# Mutating a nanobody against a Faecalibacillus intestinalis protein kinase domain-containing protein

Target sequence: MIVLELEVIKEIPQKRITLVRELDKRNIYIKKELKTYNKTIWEKLKQLDIEGIPHIYSIEENEDGLEIIEEYLACQTLSDILDEHTFSNLEAYQIIRQLCIILDVLHQQDPQITHRDIKPENIFYDGKQVYLFDFDIARNYIENQKKRYYGVRKSRLCSS

Starting nanobody, numbered sequentially along the chain: QVQLQESGGGLVQAGGSLRLSCTYSGQTFGISELGWFRQAPGKERETVATITVFLGIIQYADAVKGRFTISRDNAKDTVYLEMNSLKPEDTAVYYCASYINVYGVIDEYNWGQGTQVTVSS

A model of the two together, with the target as the first chain:
């Protein structure tokens, strides 16, 4: 558990995150402070610990909101990579396949977890592993909502 | 702030070689790209070579392809430019630059002071 004596390295208010580090340590983490949140989704993401989702180290609720400490992704977004690079067909396929695996795990949950903001700016790639970032607005899909066919169609986005 | 310090410039005959070094320090978290730029008298600053930090994607200006090589030593926080088969038109002040991009939030390049490279015929 890494909860104590974190120093701020850099604030990134555009993304509502703060880069933090344990005193006298090398490891960097992301701190999020959310005013609007679904704590159940965050607890489930922590429990699942899916490869391709940043590891969640702690979840703390207080009068000011929800504090989350998660893994720092030392890599670039697909959006930034694509500005300077074209992936081979094979590499693009592997990226899409990995993303589909992540989404399939989320969509198989009961109730289903939907990310709601999947775009190249929220997808990170380190040359081997794809990561899906920014679950700040993720929601559970509940069957009695008028959009239930959407959930079924979503689970069929990935063929692999 | 990122601090950049170039070294290795000097006078060299055409066909010769030089190695430029740039040490970066300070607030280096989030550096996603490093590069070398040059400016000859009366000309605009131009890209020479860039390298992305995480995937190692390298780009060269057409004028230097096959003659110059960019590389990094992450342990020493240093980026290099190996310049071979130098020509008089390579004469310029060479600048090291860093580009910070953290989670898609972009800063502009930070620049070093520059180092003079002069290639005599």
């Amino acid at each position: 558990m890494i909860v104590l004596e974190l120093e701020v390295i850099k604030e990134i208010p555009q993304k509502r995150i703060t880069l933090v580090r344990e005193l006298d340590k090398r490891n960097i983490y992301i701190k999020k402070e959310l005013k609007t949140y679904n704590k159940t989704i965050w607890e489930k993401l922590k429990q699942l610990d899916i490869e391709g989702i940043p590891h969640i180290y702690s979840i703390e609720e207080n009068e000011d909101g929800l504090e989350i400490i998660e893994e720092y992704l030392a890599c670039q977004t697909l959006s930034d990579i694509l500005d300077e690079h074209t992936f081979s067909n094979l590499e693009a396929y592997q990226i899409i396949r990995q993303l589909c695996i992540i989404l399939d795990v989320l969509h198989q949950q009961d109730p289903q977890i939907t990310h709601r903001d999947i775009k190249p700016e929220n997808i990170f790639y380190d040359g081997k592993q794809v990561y899906l970032f920014d679950f700040d607005i993720a929601r559970n899909y509940i069957e009695n909502q008028k959009k239930r066919y959407y959930g079924v169609r979503k689970s069929r986005l990935c063929s692999s | 702030q990122v601090q950049l310090q170039e070294s290795g410039g000097g006078l060299v005959q055409a066909g010769g070689s030089l190695r430029l070094s740039c040490t970066y320090s300070g607030q280096t978290f989030g550096i996603s790209e490093l590069g070398w730029f040059r400016q000859a008298p009366g000309k605009e600053r131009e890209t020479v070579a860039t390298i992305t930090v995480f995937l190692g994607i390298i780009q060269y200006a057409d004028a230097v392809k096959g003659r110059f090589t960019i590389s990094r030593d992450n342990a020493k926080d240093t980026v290099y430019l190996e310049m071979n088969s130098l020509k008089p038109e390579d004469t310029a002040v060479y600048y090291c630059a860093s580009y910070i991009n953290v989670y898609g939030v972009i800063d502009e390049y930070n620049w070093g002071q520059g180092t003079q490279v002069t290639v005599s015929s």

All structures and binding outcomes here are computed predictions, not laboratory measurements.

## Step 1: Phe54Leu, Asn101Ser, Tyr103Met and Val105Ile

When these mutations are introduced, the predicted complex is much weaker. In the parent sequence, CDR2's Phe54 lies against the target's Ala74–Gln76 loop. In CDR3, Asn101 hydrogen-bonds to target Asp80, Val105 touches target Ile12, Gln14 and Lys15, and Tyr103 sits among the target's Ile17, Ile30, Phe124 and Phe133. Removing two aromatic rings may cost packing, but the variant has no reliable pose to inspect, and is dropped.

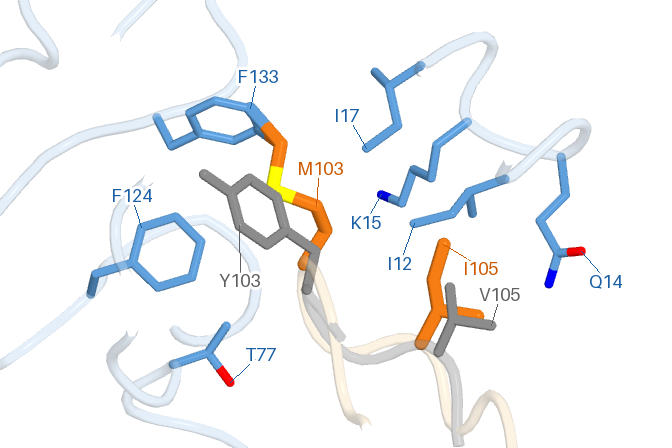
Tyr103Met and Val105Ile near target Ile12, Ile17 and Phe133, with old side chains gray, new ones orange and target residues blue. In every panel, a dashed line is a polar contact in that particular model; a bond that most other predictions lack is treated as absent in the text.

## Step 2: Phe29Leu, Thr52Val, Phe54Trp and Asp107Asn

Following these mutations, predicted binding falls sharply, so the parent sequence stays. CDR1's Phe29 normally covers target Ile9 and Ile28, Thr52 grazes target Glu84, and Asp107 has no lasting partner. Leucine offers less hydrophobic surface at 29 and tryptophan needs more room at 54, though neither explanation can be checked without a dependable pose.

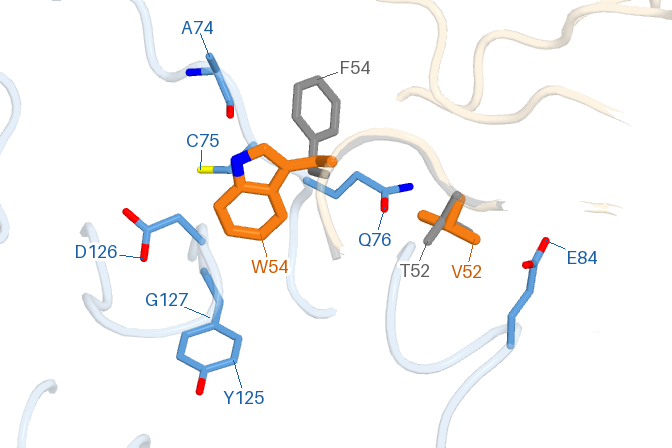
Phe54Trp and Thr52Val, overlaid on the parent pose, near target Ala74, Gln76 and Glu84.

## Step 3: Glu33Ala, Phe54His, Val102Ile and Tyr103Arg

In silico, this combination should greatly lower affinity, and it is discarded. Alanine removes a negative charge near target Glu84, and isoleucine enlarges a side chain touching target Ile12 and Leu19. Both seem chemically reasonable, but they arrive with two aromatic replacements, and the uncertain pose leaves the cause open.

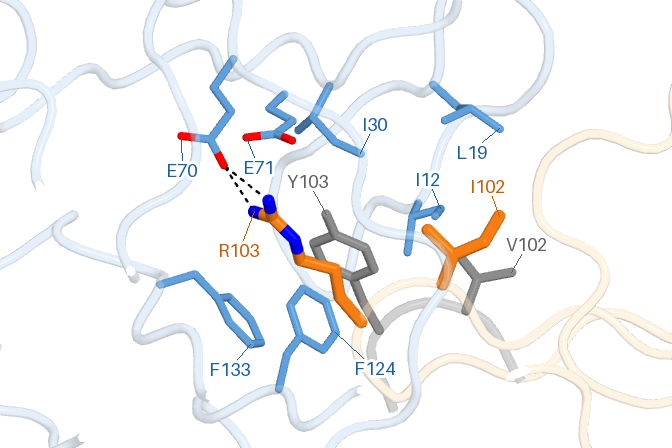
Tyr103Arg and Val102Ile near target Ile12, Leu19, Glu70 and Phe133.

## Step 4: Phe54Leu, Val102Ile, Gly104Ala and Val105Thr

These mutations, applied to the parent sequence, yield a far looser predicted binder, which is set aside. The model cannot place it with confidence. Gly104 only brushes target Asp80, but glycine permits backbone turns that alanine resists. Losing that freedom, or the Phe54 ring, could matter even with Tyr103 intact.

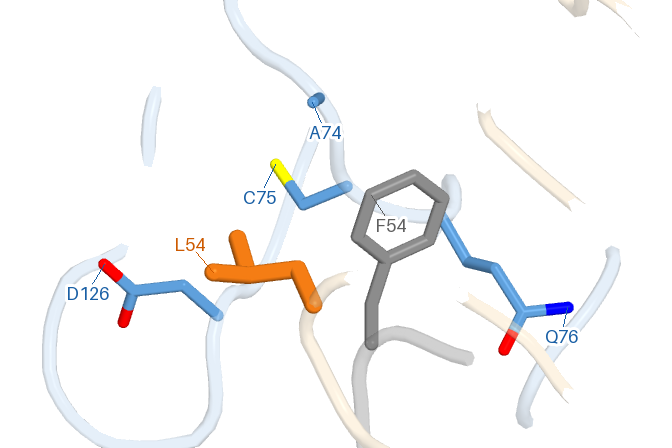
Phe54Leu beside target Ala74, Cys75 and Gln76.

## Step 5: Phe29Tyr, Thr52Asn, Phe54Tyr and Tyr103Val

Put simply, these mutations are expected to make the nanobody stick far less tightly, and none is kept. Valine probably cannot fill Tyr103's pocket or replace its hydrogen bond to the target's Leu73 backbone. The other three mutations add polarity at the interface, and no settled pose separates their effects.

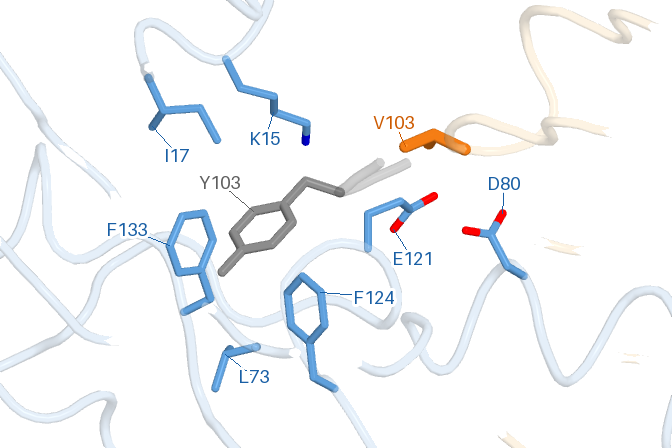
Tyr103Val, overlaid on the parent pose, near target Ile17, Leu73 and Phe133.

## Step 6: Phe29Trp, Thr52Ile, Ile57His and Val105Asn

In our computational screen, this set is predicted to weaken binding greatly, leaving the parent sequence in place. It enlarges the ring over target Ile9 and Ile28, removes the hydroxyl at 52, and puts polar groups at 57, beside target His85, and at 105. No convincing pose emerges, although Phe54 and Tyr103 both remain.

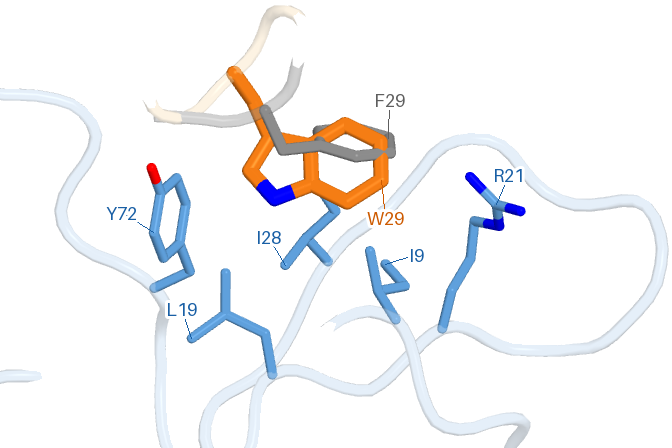
Phe29Trp, overlaid on the parent pose, near target Ile9 and Ile28.

## Step 7: Phe29Ile, Phe54Leu, Ile57Val and Tyr103Lys

With these mutations, the modelled complex is much weaker, and the variant is dropped. Three aromatic rings disappear and the side chain against target His85 shortens. The combined loss of packing surface may be why no clear pose forms.

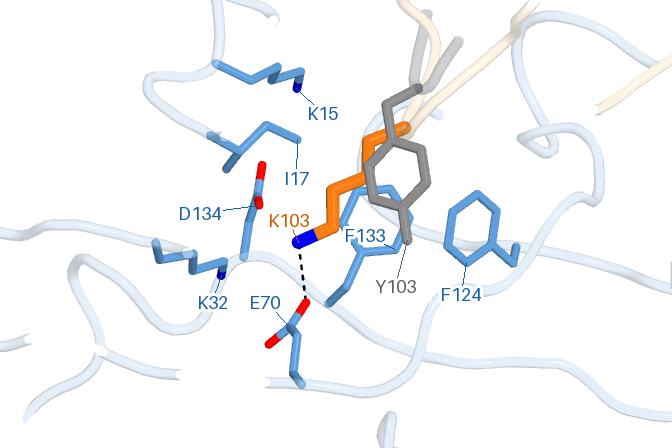
Tyr103Lys near target Ile17, Glu70 and Phe133.

## Step 8: Ser32Gly

After Ser32Gly, predicted binding is greatly reduced, so serine stays. This CDR1 residue rests against target Gln76, and removing its side chain alone leaves no trustworthy pose. Glycine presumably gives up that contact while making the loop more flexible.

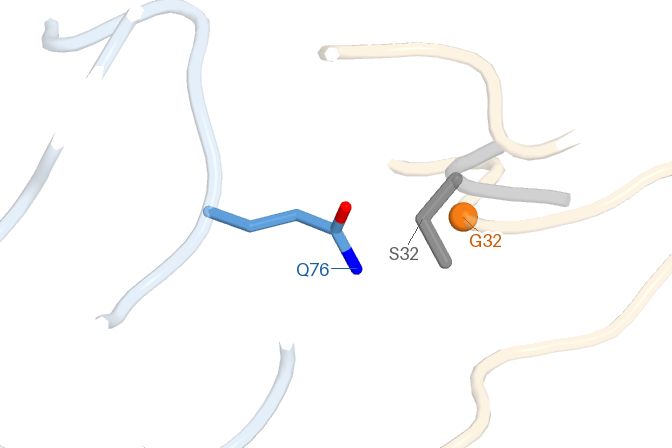
Ser32Gly, overlaid on the parent pose, beside target Gln76.

## Step 9: Phe29Met, Leu55Ile, Tyr103Phe and Ile106Leu

By calculation, these mutations should lower affinity, and they are not kept. The pose shifts. Met29 trades target Ile9 for Arg26, Ile55 adds target Tyr125 to its contact with Ile81, and position 106 still has no steady partner. Phe103 retains much of the hydrophobic packing but, lacking a hydroxyl, loses the bond to the target's Leu73 backbone. Binder Asn101 also releases target Asp80. These losses may outweigh the gains.

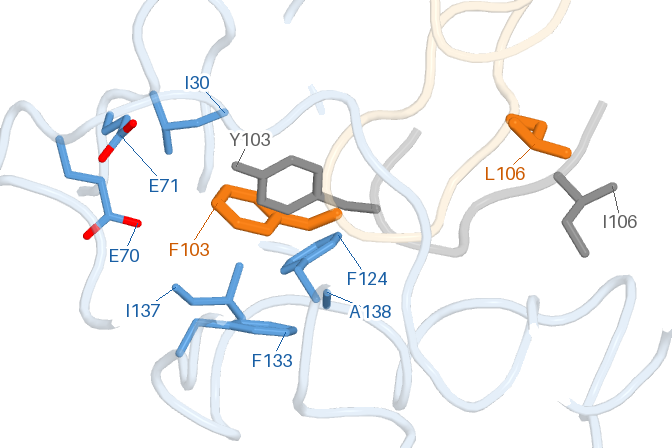
Tyr103Phe and Ile106Leu with target Ile30, Phe124, Phe133 and Ile137.

## Step 10: Ser32Thr

Ser32Thr yields a looser predicted binder, so the parent sequence stands. Threonine keeps the hydroxyl but hardly reaches target Gln76. Binder Phe54 also leaves Gln76 for Asp126, and Asn101 loses its bond to target Asp80, despite a new backbone bond from binder Gly30 to target Tyr72. Since glycine also fares poorly, this position seems to suit serine's particular size.

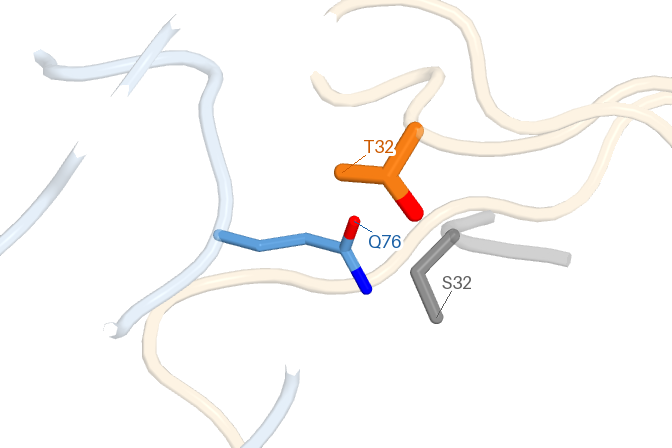
Ser32Thr beside target Gln76.

## Step 11: Phe29Leu, Ser32Ala, Ile57Tyr and Tyr103Phe

In plain terms, this set is predicted to loosen the nanobody's grip considerably, and it is discarded. Positions 32 and 103 lose their hydroxyls, 29 loses its ring, and 57 gains bulk beside target His85. The pose is unresolved, but the sensitivity of Ser32 makes alanine one suspect.

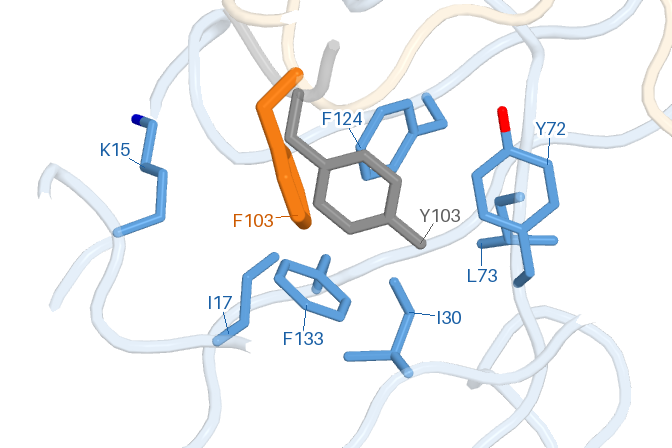
Tyr103Phe near target Ile30, Leu73 and Phe133.

## Step 12: Thr52His, Phe54Leu, Tyr103Leu and Val105Ala

Our screen predicts much weaker binding with these mutations, and none is retained. Histidine adds bulk near target Glu84, while the other three shrink side chains that pack against the target. Leucine at 103 is hydrophobic but cannot form a side-chain hydrogen bond. Without a credible pose, no single cause stands out.

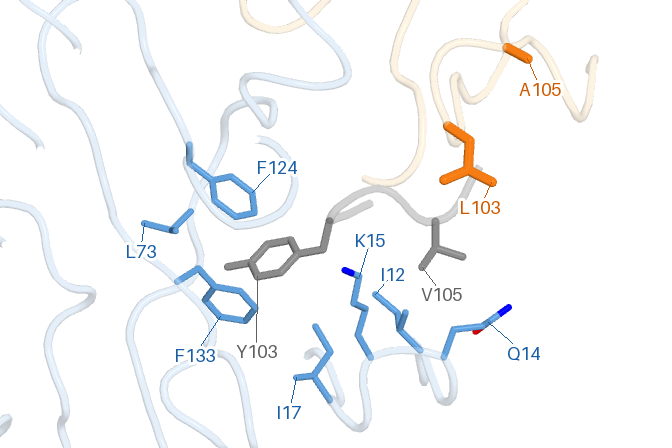
Tyr103Leu and Val105Ala, overlaid on the parent pose, near target Ile12, Leu73 and Phe133.

## Step 13: Val105Gln

When Val105Gln is introduced, the predicted complex is tighter, and this variant becomes the parent sequence. Glutamine keeps valine's contact with target Ile12 but leaves Gln14 and Lys15, so its own contacts do not explain the gain.

The pose shifts, however. Binder Ser32 now hydrogen-bonds to the target's Ala74 backbone, the Gly30 backbone bonds to target Tyr72, and Thr52 replaces Phe54 against target Gln76. This seating may be what helps, even though Asn101 loses its bond to target Asp80 and Tyr103 leaves target Tyr72.

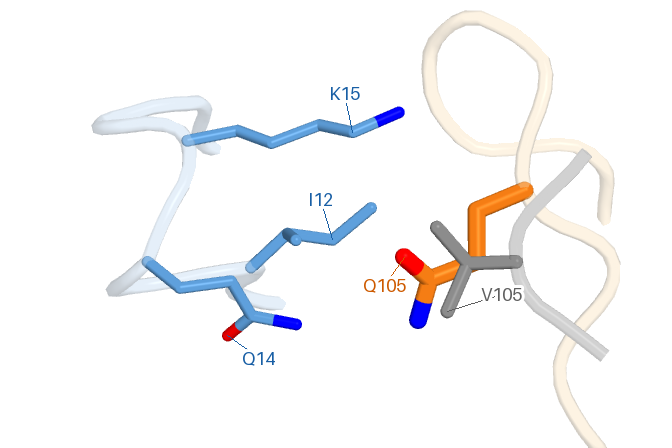
Val105Gln near target Ile12, Gln14 and Lys15.

## Step 14: Glu33Ala, Ile100Tyr, Val102Ile and Asp107Glu

Following these mutations, predicted binding is enhanced, and all four join the parent sequence. In CDR3, Ile100 touches only target Leu19, whereas tyrosine spans Ile9, Leu19 and Ile28, plausibly because a broad ring suits these hydrophobic strand residues. Ile102 keeps valine's contacts with target Lys10, Ile12 and Leu19, Glu107 stays against Lys10, and neither residue at 33 has a steady partner. Binder Thr52 also gains a hydrogen bond to target Gln76. Tyr100 is an appealing explanation, but it is not tested alone.

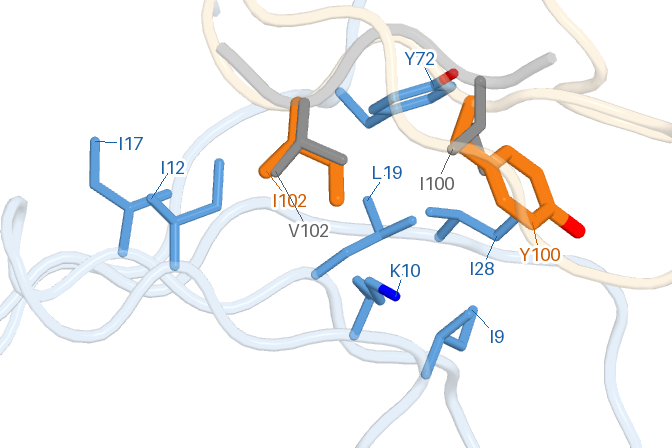
Val102Ile and Ile100Tyr near target Ile9, Ile12, Leu19 and Ile28.

## Step 15: Gly30Thr, Phe54Asn, Tyr100Phe and Tyr103Arg

In silico, these mutations should lower affinity sharply, and the parent sequence is unchanged. Tyr103, which by now hydrogen-bonds to target Lys32, Glu70 and the Asp134 backbone, gives way to an arginine that forms a salt bridge with Glu70 but sits near the like-charged Lys32. Phe100 trades target Ile9 and Ile28 for Lys10.

Asn54 gains a bond to the target's Ala74 backbone, but binder Ser32 loses its own. Position 30 also loses its bond to target Tyr72, and Thr52 its bond to target Gln76. Disruption along this target loop may outweigh the new interactions.

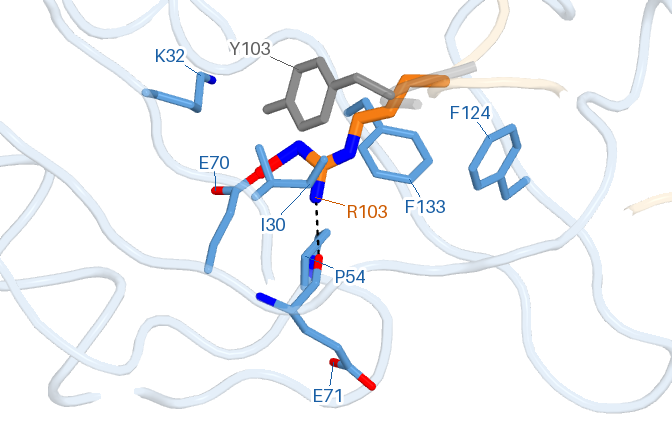
Tyr103Arg near target Lys32, Glu70, Glu71 and Phe133.

## Step 16: Ile57Pro, Tyr100Trp, Ile102Tyr and Tyr103Phe

Applied to the parent sequence, this set yields a far looser predicted binder and is dropped. Proline constrains CDR2 where Ile57 meets target Ile81 and Glu84. Larger rings at 100 and 102 may crowd each other over target Leu19, while Phe103 cannot make tyrosine's side-chain hydrogen bonds. The pose is too uncertain to test these ideas.

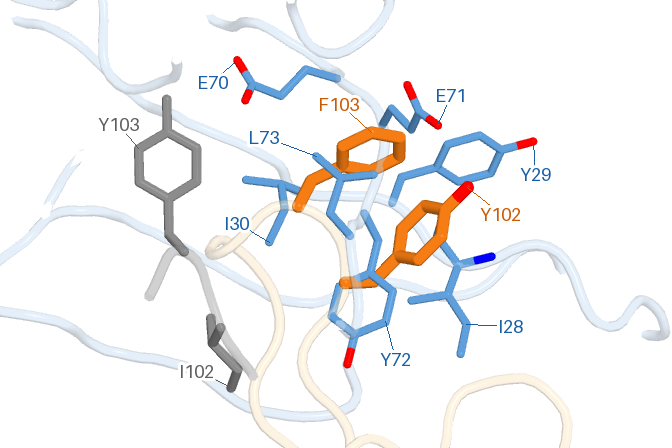
Tyr103Phe and Ile102Tyr, overlaid on the parent pose, near target Ile30, Glu70 and Tyr72.

## Step 17: Phe54Ile, Tyr100Ser, Gly104Val and Tyr109Glu

Simply put, the nanobody is expected to stick much less tightly with these mutations, so they are discarded. They remove rings that touch the target's Ala74 and Cys75 (position 54), Leu19 (100) and Ile9 (100 and 109). Valine also adds bulk where Gly104 skims target Phe124 and Phe133. Lost packing or crowding could explain the lack of a well-defined pose.

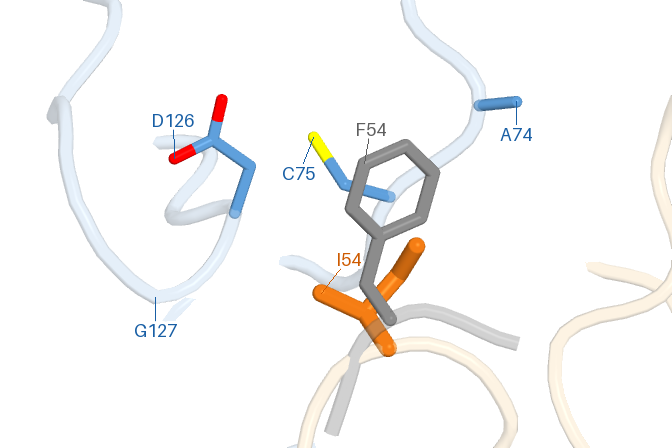
Phe54Ile near target Ala74, Cys75 and Asp126.

## Step 18: Gln27Asp, Gly30Ser, Tyr103Arg and Tyr109Ser

In our computational screen, these mutations are predicted to strengthen binding, and all are carried forward. In CDR1, Asp27 turns simple contact with target Arg21 into a salt bridge, and Ser30 preserves the backbone bond to target Tyr72. Ser109 gives up target Ile9.

Arg103 replaces tyrosine's hydrogen bonds with a salt bridge to target Glu70 and bonds to Lys15 and the Glu71 backbone, while packing against Ile17, Ile30, Phe124 and Phe133. Arginine also appears in the unfavorable steps 3 and 15, so its value probably depends on context. Here Phe54 is retained and no repulsion from target Lys32 appears, but no single mutation can claim the gain.

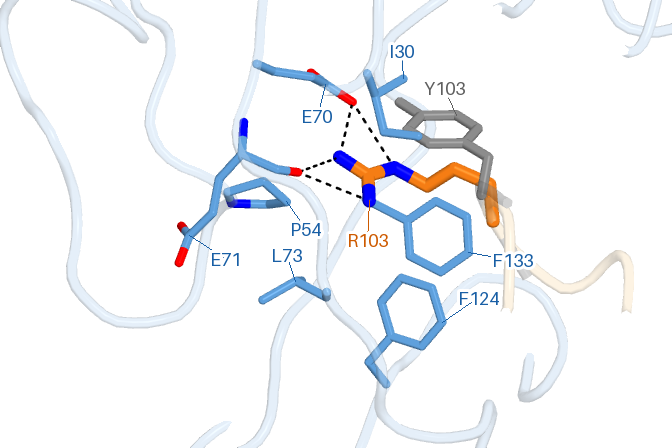
Tyr103Arg near target Ile30, Glu70, Glu71 and Phe133.

## The resulting nanobody

The best design combines steps 13, 14 and 18. It has a confidently modelled interface and is predicted to bind far better than the start.

Final sequence: QVQLQESGGGLVQAGGSLRLSCTYSGDTFSISALGWFRQAPGKERETVATITVFLGIIQYADAVKGRFTISRDNAKDTVYLEMNSLKPEDTAVYYCASYYNIRGQIEESNWGQGTQVTVSS

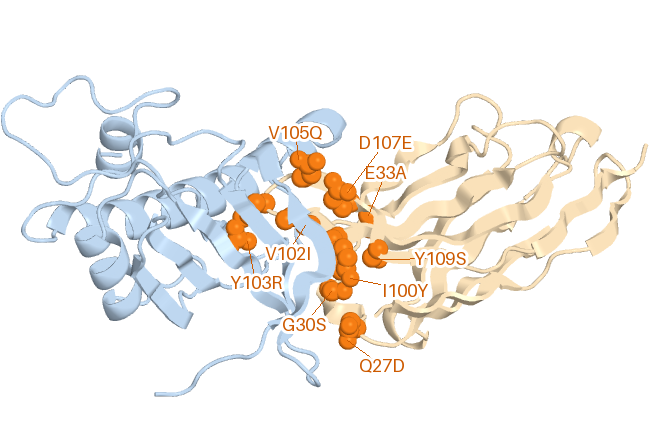
The final complex, with the target pale blue, the nanobody pale orange and side chains that differ from the start as orange spheres.

## What this target wants from a binder

The predictions favor a long side chain at binder position 103 that combines packing with polar bonding. Arginine, in the right context, or tyrosine can lie against target Ile17, Ile30 and Phe133 while reaching Glu70. They also favor hydrophobic cover for target Ile9, Ile12, Leu19 and Ile28, supplied by binder Phe29, Tyr100 and Ile102, with glutamine at 105 and an acidic residue at 27 facing target Arg21.

Along the target's Tyr72–Gln76 loop, the favored designs make hydrogen bonds through binder Ser32, Thr52 and the backbone at 30. Binder Phe54 packs alongside, and Leu55 and Ile57 cover target Ile81.

The predictions argue against replacing Ser32, where both single mutations weaken modelled binding. They also discourage replacing Phe29, Phe54 or Gly104, or putting short aliphatic residues at 103, although those changes appear only in combinations and their individual costs remain uncertain.